# Interface mutations in a nanobody designed against a FlgN family protein

## The starting design

The target is a FlgN family protein from Peptostreptococcaceae incertae sedis, and the binder is a 124-residue nanobody (VHH). All structures are models, and every change in binding is a computed prediction that no experiment has checked.

Target sequence: MDKHITTLMDISEKKHILLLEIYELTKLQESYIKNEDDNSLLDIIQKKQTRIDEINDLDKQFYDLYSKLKKELGVDSLEDIKGDYPKLKKLKNIVSDIMFVLEKISILEKENEKKLKIEMDKIKTQMKSINTTIKANKGYNTKYNYVQGIFVDNKK

Starting nanobody: QVQLQESGGGLVQAGDSLRLSCAASGRTLSLAVMGWFRQAPGKEREFVAGIKLVYGNTHYADFVKGRFTISRDNVKNTVYLQMNSLKPEDTAVYYCAAARLYGNIESPEDYDYWGQGTQVTVSS

The two are predicted to dock like this:
């Protein structure tokens, strides 16, 4: 039990770090949209995609181990476990921190989508790299939505 | 949440050294950045030094480069500010701060948690 919870904590800590980096990249994206720096926008989108792919792999590992641990303990959720388990409390706190960063990323992504749409309307006559950026940005935003379900139980 | 406690301030002579410590407690795994700010009487709070906690990247205000060093204990949630060659203009209340996100490391509004401050006084 404790070894499985420690592994879940390690997975969650790695995910938290990747999300902090995605947040920082998303803030930089805002600046590059306003300055119309298309090359930097494409670079940021690729860096975010690499981290999203790593998170997808971590989410699979988490789900598999979490499911195994629930079966070993005979519970429907780790929140059903009674008693003081410091590692389980730490895991719940890391998950809460992940949810916080995801919410902040979601807010920035919505703001960036609005700004990019406005900039696209302004420069439709120079449209080559902007259309590519918009399609790529929307694809990355869609991938964030199912990450929260993996930690809370069988939501994917 | 997170609590920050500074220590190590005091009264010193120009040219002396001091080391400030900031211990973080509570939900410290949520922290991404820790930093030091200072506020002299009648002045605005200003950035001194900061450190990103994952990889240890450091950042310094221009006025303290070469004299001050920020560091962390890798196993504890404690950061240090080593202050060498202190000058009377370094006299201020020094505040420890921590943030949950990678914002602008020099901007106090991007920090979520603040300590009570510790007084540093440098006499000529």
């Amino acid at each position: 039990m404790d070894k499985h919870i420690t592994t879940l904590m390690d997975i969650s800590e790695k995910k938290h770090i990747l999300l902090l980096e995605i947040y920082e990249l998303t803030k930089l994206q805002e600046s590059y949209i306003k300055n119309e720096d298309d090359n930097s926008l494409l670079d940021i989108i690729q860096k975010k995609q690499t981290r999203i792919d790593e998170i997808n792999d971590l989410d699979k590992q988490f789900y598999d181990l979490y499911s195994k641990l629930k079966k070993e303990l005979g519970v429907d959720s780790l929140e059903d476990i009674k008693g003081d388990y410091p590692k389980l409390k730490k895991l719940k706190n890391i998950v809460s921190d992940i949810m916080f960063v995801l919410e902040k990323i979601s807010i920035l992504e919505k703001e960036n989508e609005k700004k990019l749409k406005i900039e696209m309307d302004k420069i439709k006559t120079q449209m080559k790299s902007i259309n590519t950026t918009i399609k790529a940005n929307k694809g990355y935003n869609t991938k964030y939505n199912y990450v929260q379900g993996i930690f809370v139980d069988n939501k994917k | 949440q997170v609590q920050l406690q500074e220590s190590g301030g005091g009264l010193v002579q120009a040219g002396d050294s001091l080391r400030l410590s900031c211990a973080a407690s509570g939900r410290t795994l949520s922290l991404a950045v820790m930093g030091w700010f200072r506020q002299a009487p009648g002045k605005e709070r200003e950035f001194v030094a900061g450190i990103k906690l994952v990889y240890g990247n450091t950042h310094y205000a221009d006025f303290v480069k070469g004299r001050f060093t920020i560091s962390r204990d890798n196993v504890k949630n404690t950061v240090y500010l080593q202050m060498n060659s202190l000058k009377p203009e370094d006299t201020a209340v020094y505040y420890c701060a921590a943030a949950r996100l990678y914002g602008n490391i020099e901007s106090p509004e991007d920090y979520d948690y603040w300590g009570q401050g510790t007084q540093v006084t440098v006499s000529s």

Residues are numbered sequentially along each chain, not by an antibody scheme. The nanobody lies across two helical stretches of the target. In CDR3, Leu101 sits against target Tyr23, Phe100, Val101 and Lys104, Arg100 rests on target Phe100, and Tyr102 covers target Leu20 and Glu24. In CDR2, Lys52 forms a salt bridge with target Glu24, and Val54 meets target Ile17. In CDR1, Ala32 contacts target Leu20, while Arg27 pairs with target Asp97 and lies along target Asn93, hydrogen bonding to its backbone.

Each step makes one nanobody mutation in the best design so far and is compared with that design.

## CDR1 near target His16 and Asp97

Step 1 is Ser30Arg, at a serine that only grazes target His16 and Asp97. Predicted binding is much weaker, and the mutation is dropped. The arginine leans on both residues, and nanobody Arg100 gains a salt bridge to Asp97, but nanobody Arg27 loses its hold on Asn93 and Asp97. A long side chain here may crowd the loop's approach to the helix.

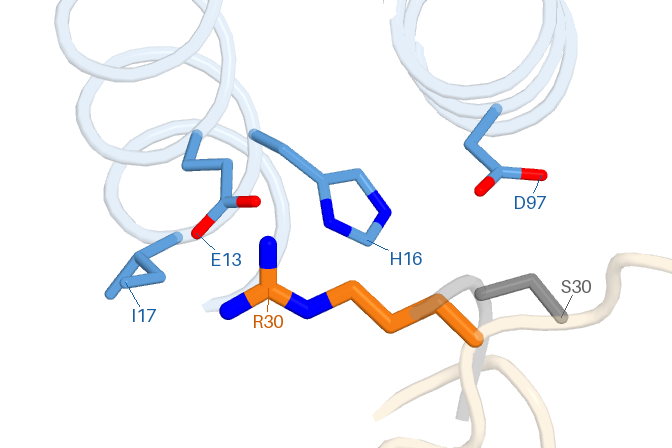
Ser30Arg with target Glu13, His16, Ile17 and Asp97; in the close-ups the old side chain is gray, the new one orange and the target blue. The close-ups each come from a single predicted structure, whose polar contacts are dashed; the discussion ignores those that don't recur across predictions.

Step 2, Leu29His, replaces a leucine in faint contact with target Glu13, His16 and Asp97. The result is stronger predicted binding, and His29 is carried forward. The histidine also makes only marginal contact, with His16 and Asp97, so the contacts do not explain the gain. A polar ring may suit these polar surroundings better than leucine.

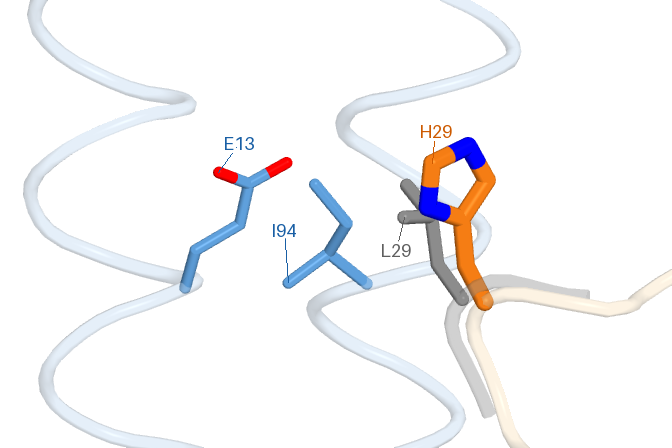
Leu29His with target Glu13 and Ile94.

Step 3 repeats Ser30Arg with His29 present, the serine still skimming target His16 and Asp97. Binding is again predicted to be much weaker, so Ser30 stays. Arg30 forms a salt bridge with Asp97, and nanobody Asp110 gains one with target Lys27. However, nanobody Arg27 loses its bridge to Asp97 and its bond to the Asn93 backbone, and nanobody Tyr55 loses a hydrogen bond to target Glu21. The new pairings apparently do not repay the disturbance.

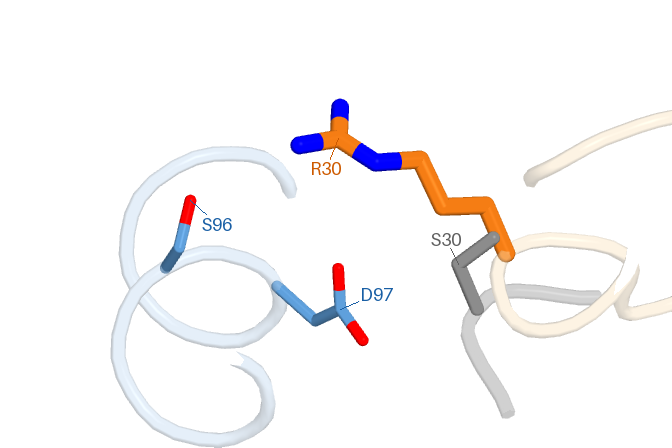
Ser30Arg in the His29 design, with target Ser96 and Asp97.

## CDR3 between the helices

Step 4 is Tyr102Trp, where the tyrosine lies over target Leu20 and Glu24. Predicted binding weakens, and tyrosine is retained. Tryptophan keeps those contacts and reaches target Glu21, but nanobody Arg27 comes away from target Asn93. The larger ring may shift how the nanobody is seated.

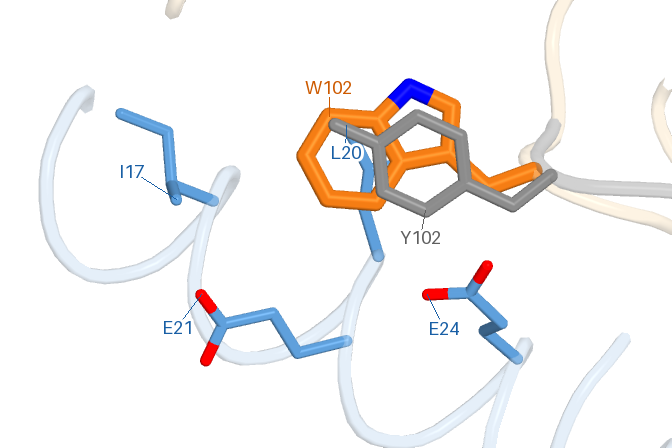
Tyr102Trp with target Ile17, Leu20, Glu21 and Glu24.

Step 5, Leu101Tyr, alters the leucine nestled among target Tyr23, Phe100, Val101 and Lys104. The variant is set aside, with far weaker predicted binding. Its complex cannot be modelled reliably, so no new contacts can be assigned. This largely nonpolar pocket probably fits a compact, branched side chain better than a long ring ending in a hydroxyl.

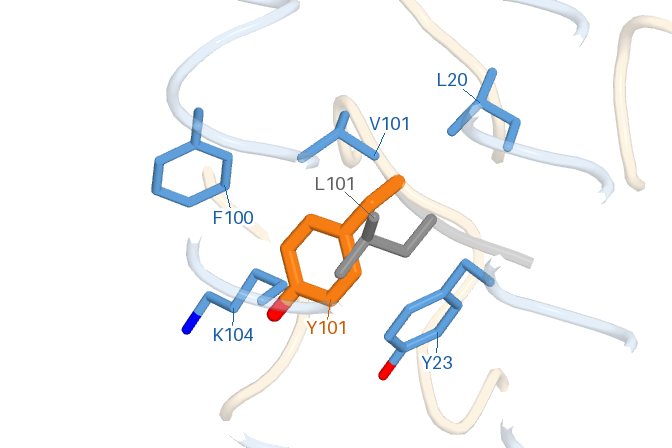
Leu101Tyr with target Leu20, Tyr23, Phe100, Val101 and Lys104.

Step 6 places Tyr102Arg at the ring covering target Leu20 and Glu24. Predicted binding becomes much weaker, and the mutation is discarded. The model settles on no dependable arrangement, even though nearby glutamates could in principle pair with arginine. Together with the tryptophan result, this suggests that a flat ring of about tyrosine's size matters more here than complementary charge.

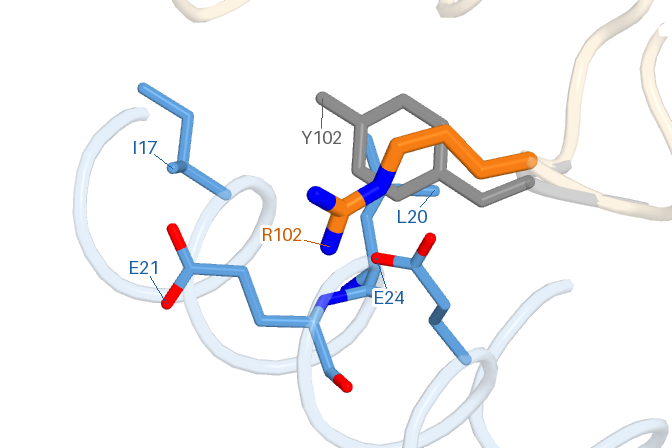
Tyr102Arg laid onto the earlier design's pose, with target Ile17, Leu20, Glu21 and Glu24.

## CDR2 at target Glu21

Step 7 is Tyr55Gln, at a tyrosine that hydrogen bonds to target Glu21. Binding is predicted to be stronger, and Gln55 joins His29 in the best design so far. Glutamine preserves the hydrogen bond. Elsewhere, nanobody Asp110 gains a salt bridge with target Lys27, while nanobody Arg27 releases target Asn93. A slimmer, flexible polar side chain may let the nanobody settle more comfortably, though the gain cannot be traced to one contact.

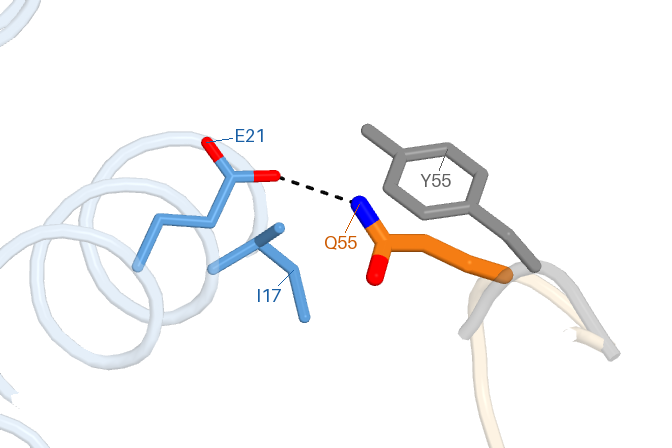
Tyr55Gln with target Ile17 and Glu21.

## The flanks of the CDR3 contact

Step 8, Gly103Met, adds a side chain where glycine just brushes target Lys27. Much weaker predicted binding follows, and glycine is kept. The variant has no trustworthy docked structure. Methionine may find no room against the helix, or the loop may need a backbone shape that glycine adopts more easily than other residues.

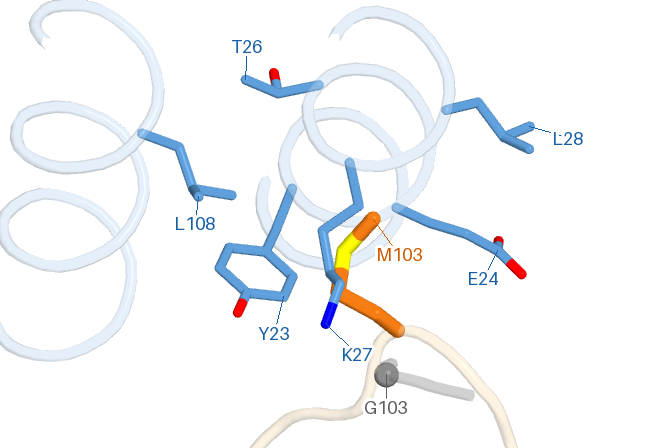
Gly103Met laid onto the earlier design's pose, with target Tyr23, Glu24, Thr26, Lys27, Leu28 and Leu108.

Step 9 makes Arg100Asn, at the arginine resting on target Phe100. Predicted binding is far weaker, so Arg100 remains. The placement of this variant is too uncertain to describe. Arginine can lay its long chain and flat, charged tip against an aromatic ring, and asparagine is probably too short to do the same.

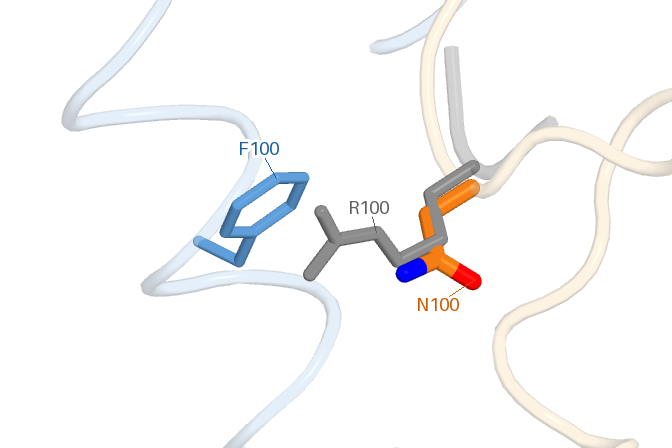
Arg100Asn laid onto the earlier design's pose, with target Phe100.

## CDR1 along target Asn93 and Asp97

Step 10 applies Ser30Arg to the design carrying His29 and Gln55, in which the serine lightly contacts target Asp97. Once more, predicted binding is much weaker and the mutation is not adopted. Arg30 forms a salt bridge with Asp97, this time with no loss seen elsewhere. Displacement of nanobody Arg27 therefore cannot be the whole explanation, and the bulk of the side chain may itself be unfavorable.

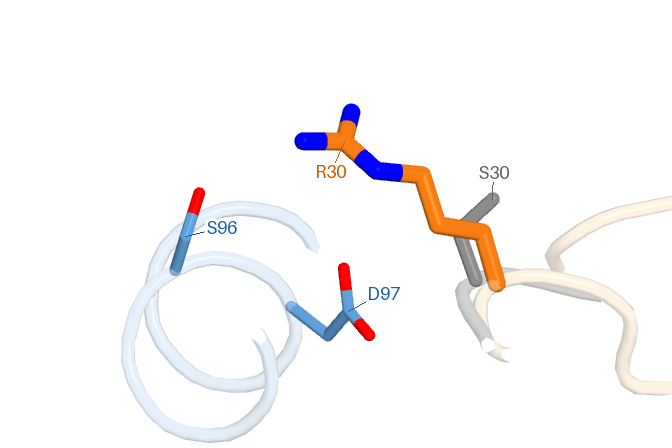
Ser30Arg in the His29 and Gln55 design, with target Ser96 and Asp97.

Step 11 is His29Tyr. In the current model, the histidine lies against target Asn93 and hydrogen bonds to target Asp97. With tyrosine, predicted binding is much weaker, and His29 stays. The new ring contacts Asn93 and forms a hydrogen bond with it, but the bond to Asp97 is gone. Histidine's shorter reach seems better matched to the aspartate.

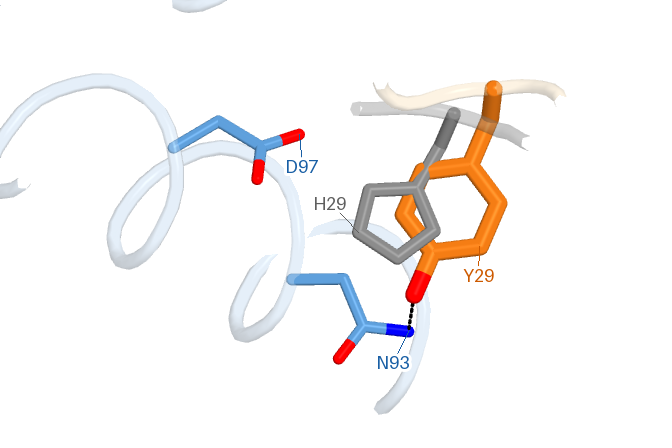
His29Tyr with target Asn93 and Asp97.

## The pocket beside target Phe100

Step 12, Leu101Arg, returns to the leucine enclosed by target Tyr23, Phe100, Val101 and Lys104. The prediction is for far weaker binding, and leucine is retained. As with tyrosine, no credible complex emerges. Arginine would bring a positive charge into nonpolar surroundings next to Lys104, and both replacements are consistent with a pocket that favors a modest hydrophobic side chain.

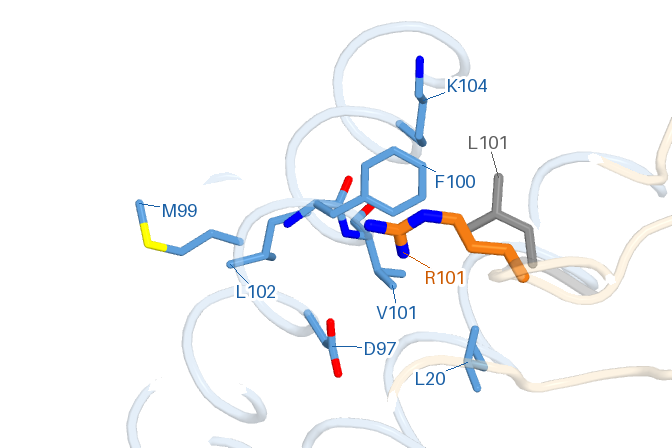
Leu101Arg laid onto the earlier design's pose, with target Leu20, Asp97, Met99, Phe100, Val101, Leu102 and Lys104.

## CDR2 and CDR1 near target Ile17, Glu21 and Asp97

Step 13 is Val54Ala, at the valine touching target Ile17. Predicted binding strengthens, and Ala54 is carried forward with His29 and Gln55. Alanine still contacts Ile17, and no other interaction appears or disappears. A methyl group is evidently enough to make this contact, and removing valine's branches may ease a tight fit.

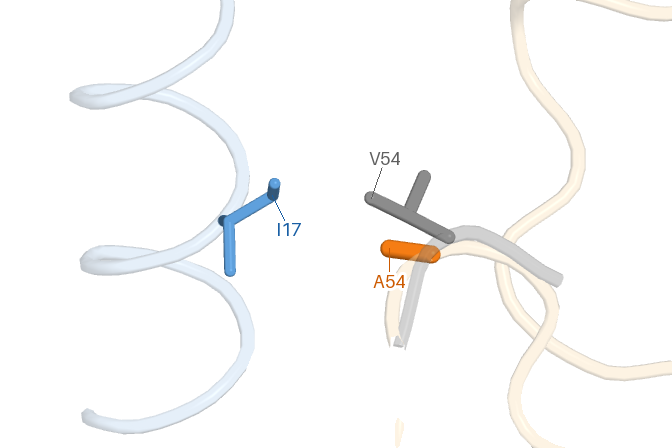
Val54Ala with target Ile17.

Step 14, Ser30Tyr, changes the serine at the fringe of target Asp97. Binding is predicted to be weaker, and Ser30 is kept. The ring presses against Asp97, while nanobody Arg27 loses its salt bridge to that residue. Since neutral tyrosine and charged arginine are both disfavored, size is the likelier common cause.

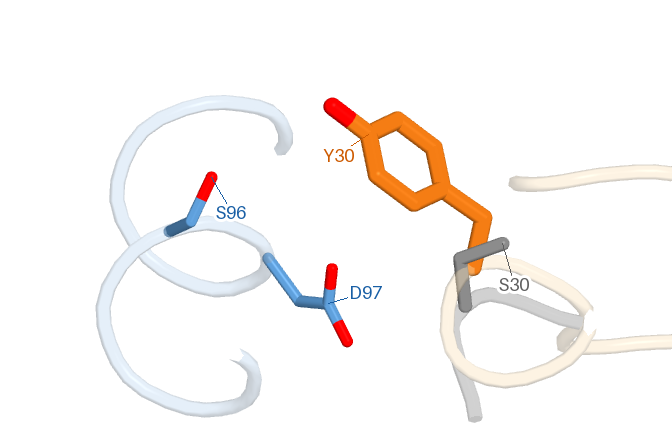
Ser30Tyr with target Ser96 and Asp97.

Step 15 is Gln55Lys, at a glutamine that now makes only slight contact with target Ile17 and Glu21. Predicted binding is essentially unchanged, so Gln55 stays. Lysine forms a salt bridge with Glu21, and nanobody Arg27 regains its contact and backbone hydrogen bond with target Asn93. In exchange, nanobody His29 loses its contacts with Asn93 and Asp97, and nanobody Asp110 loses its bridge to target Lys27. The gains and losses appear to cancel.

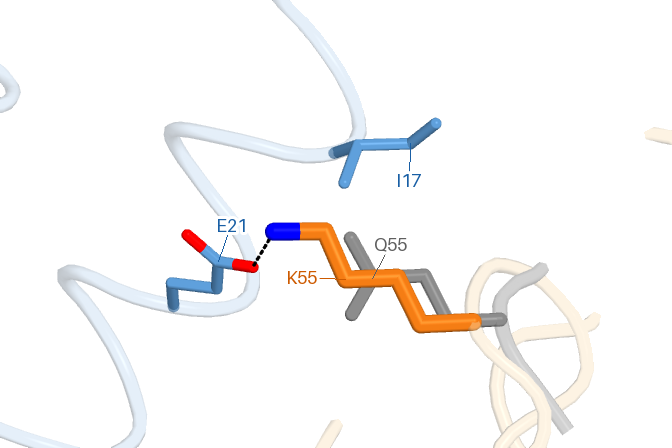
Gln55Lys with target Ile17 and Glu21.

## The resulting design

The best design overall comes from step 13 and carries Leu29His, Val54Ala and Tyr55Gln. Its predicted binding is much stronger than that of the starting nanobody, and its interface is modelled with confidence.

Final nanobody: QVQLQESGGGLVQAGDSLRLSCAASGRTHSLAVMGWFRQAPGKEREFVAGIKLAQGNTHYADFVKGRFTISRDNVKNTVYLQMNSLKPEDTAVYYCAAARLYGNIESPEDYDYWGQGTQVTVSS

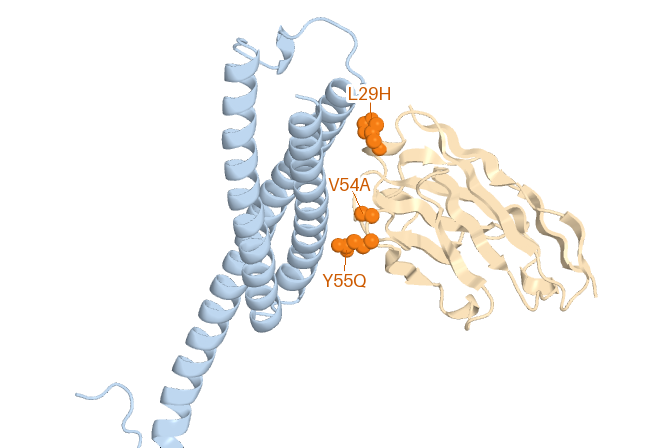
The whole final complex, with the target pale blue, the nanobody pale orange and the side chains that differ from the start as orange spheres.

## What this target asks of a binder

The predictions favor a CDR3 core with Leu101 in the pocket of target Tyr23, Phe100, Val101 and Lys104, and Tyr102 over target Leu20, Glu21 and Glu24. These are flanked by the long Arg100 against target Phe100 and by glycine at position 103. Small nonpolar side chains complete the packing, with Ala54 on target Ile17 and Ala32 on target Leu20.

Around this core, the models favor histidine at nanobody position 29, facing target Asn93 and Asp97, and a flexible polar residue at 55, where glutamine and lysine perform alike. Salt bridges link nanobody Arg27, Lys52 and Asp110 to target Asp97, Glu24 and Lys27, respectively, although these three nanobody residues, like Ala32, are not tested by mutation.

The predictions argue against bulky side chains at nanobody positions 30, 101 and 103, tyrosine at 29, tryptophan or arginine at 102, and shortening Arg100 to asparagine. Adding a salt bridge at position 30 or 55 brings no predicted gain. On this helical surface, the models favor keeping the CDR3 core intact and fitting modestly sized side chains around it.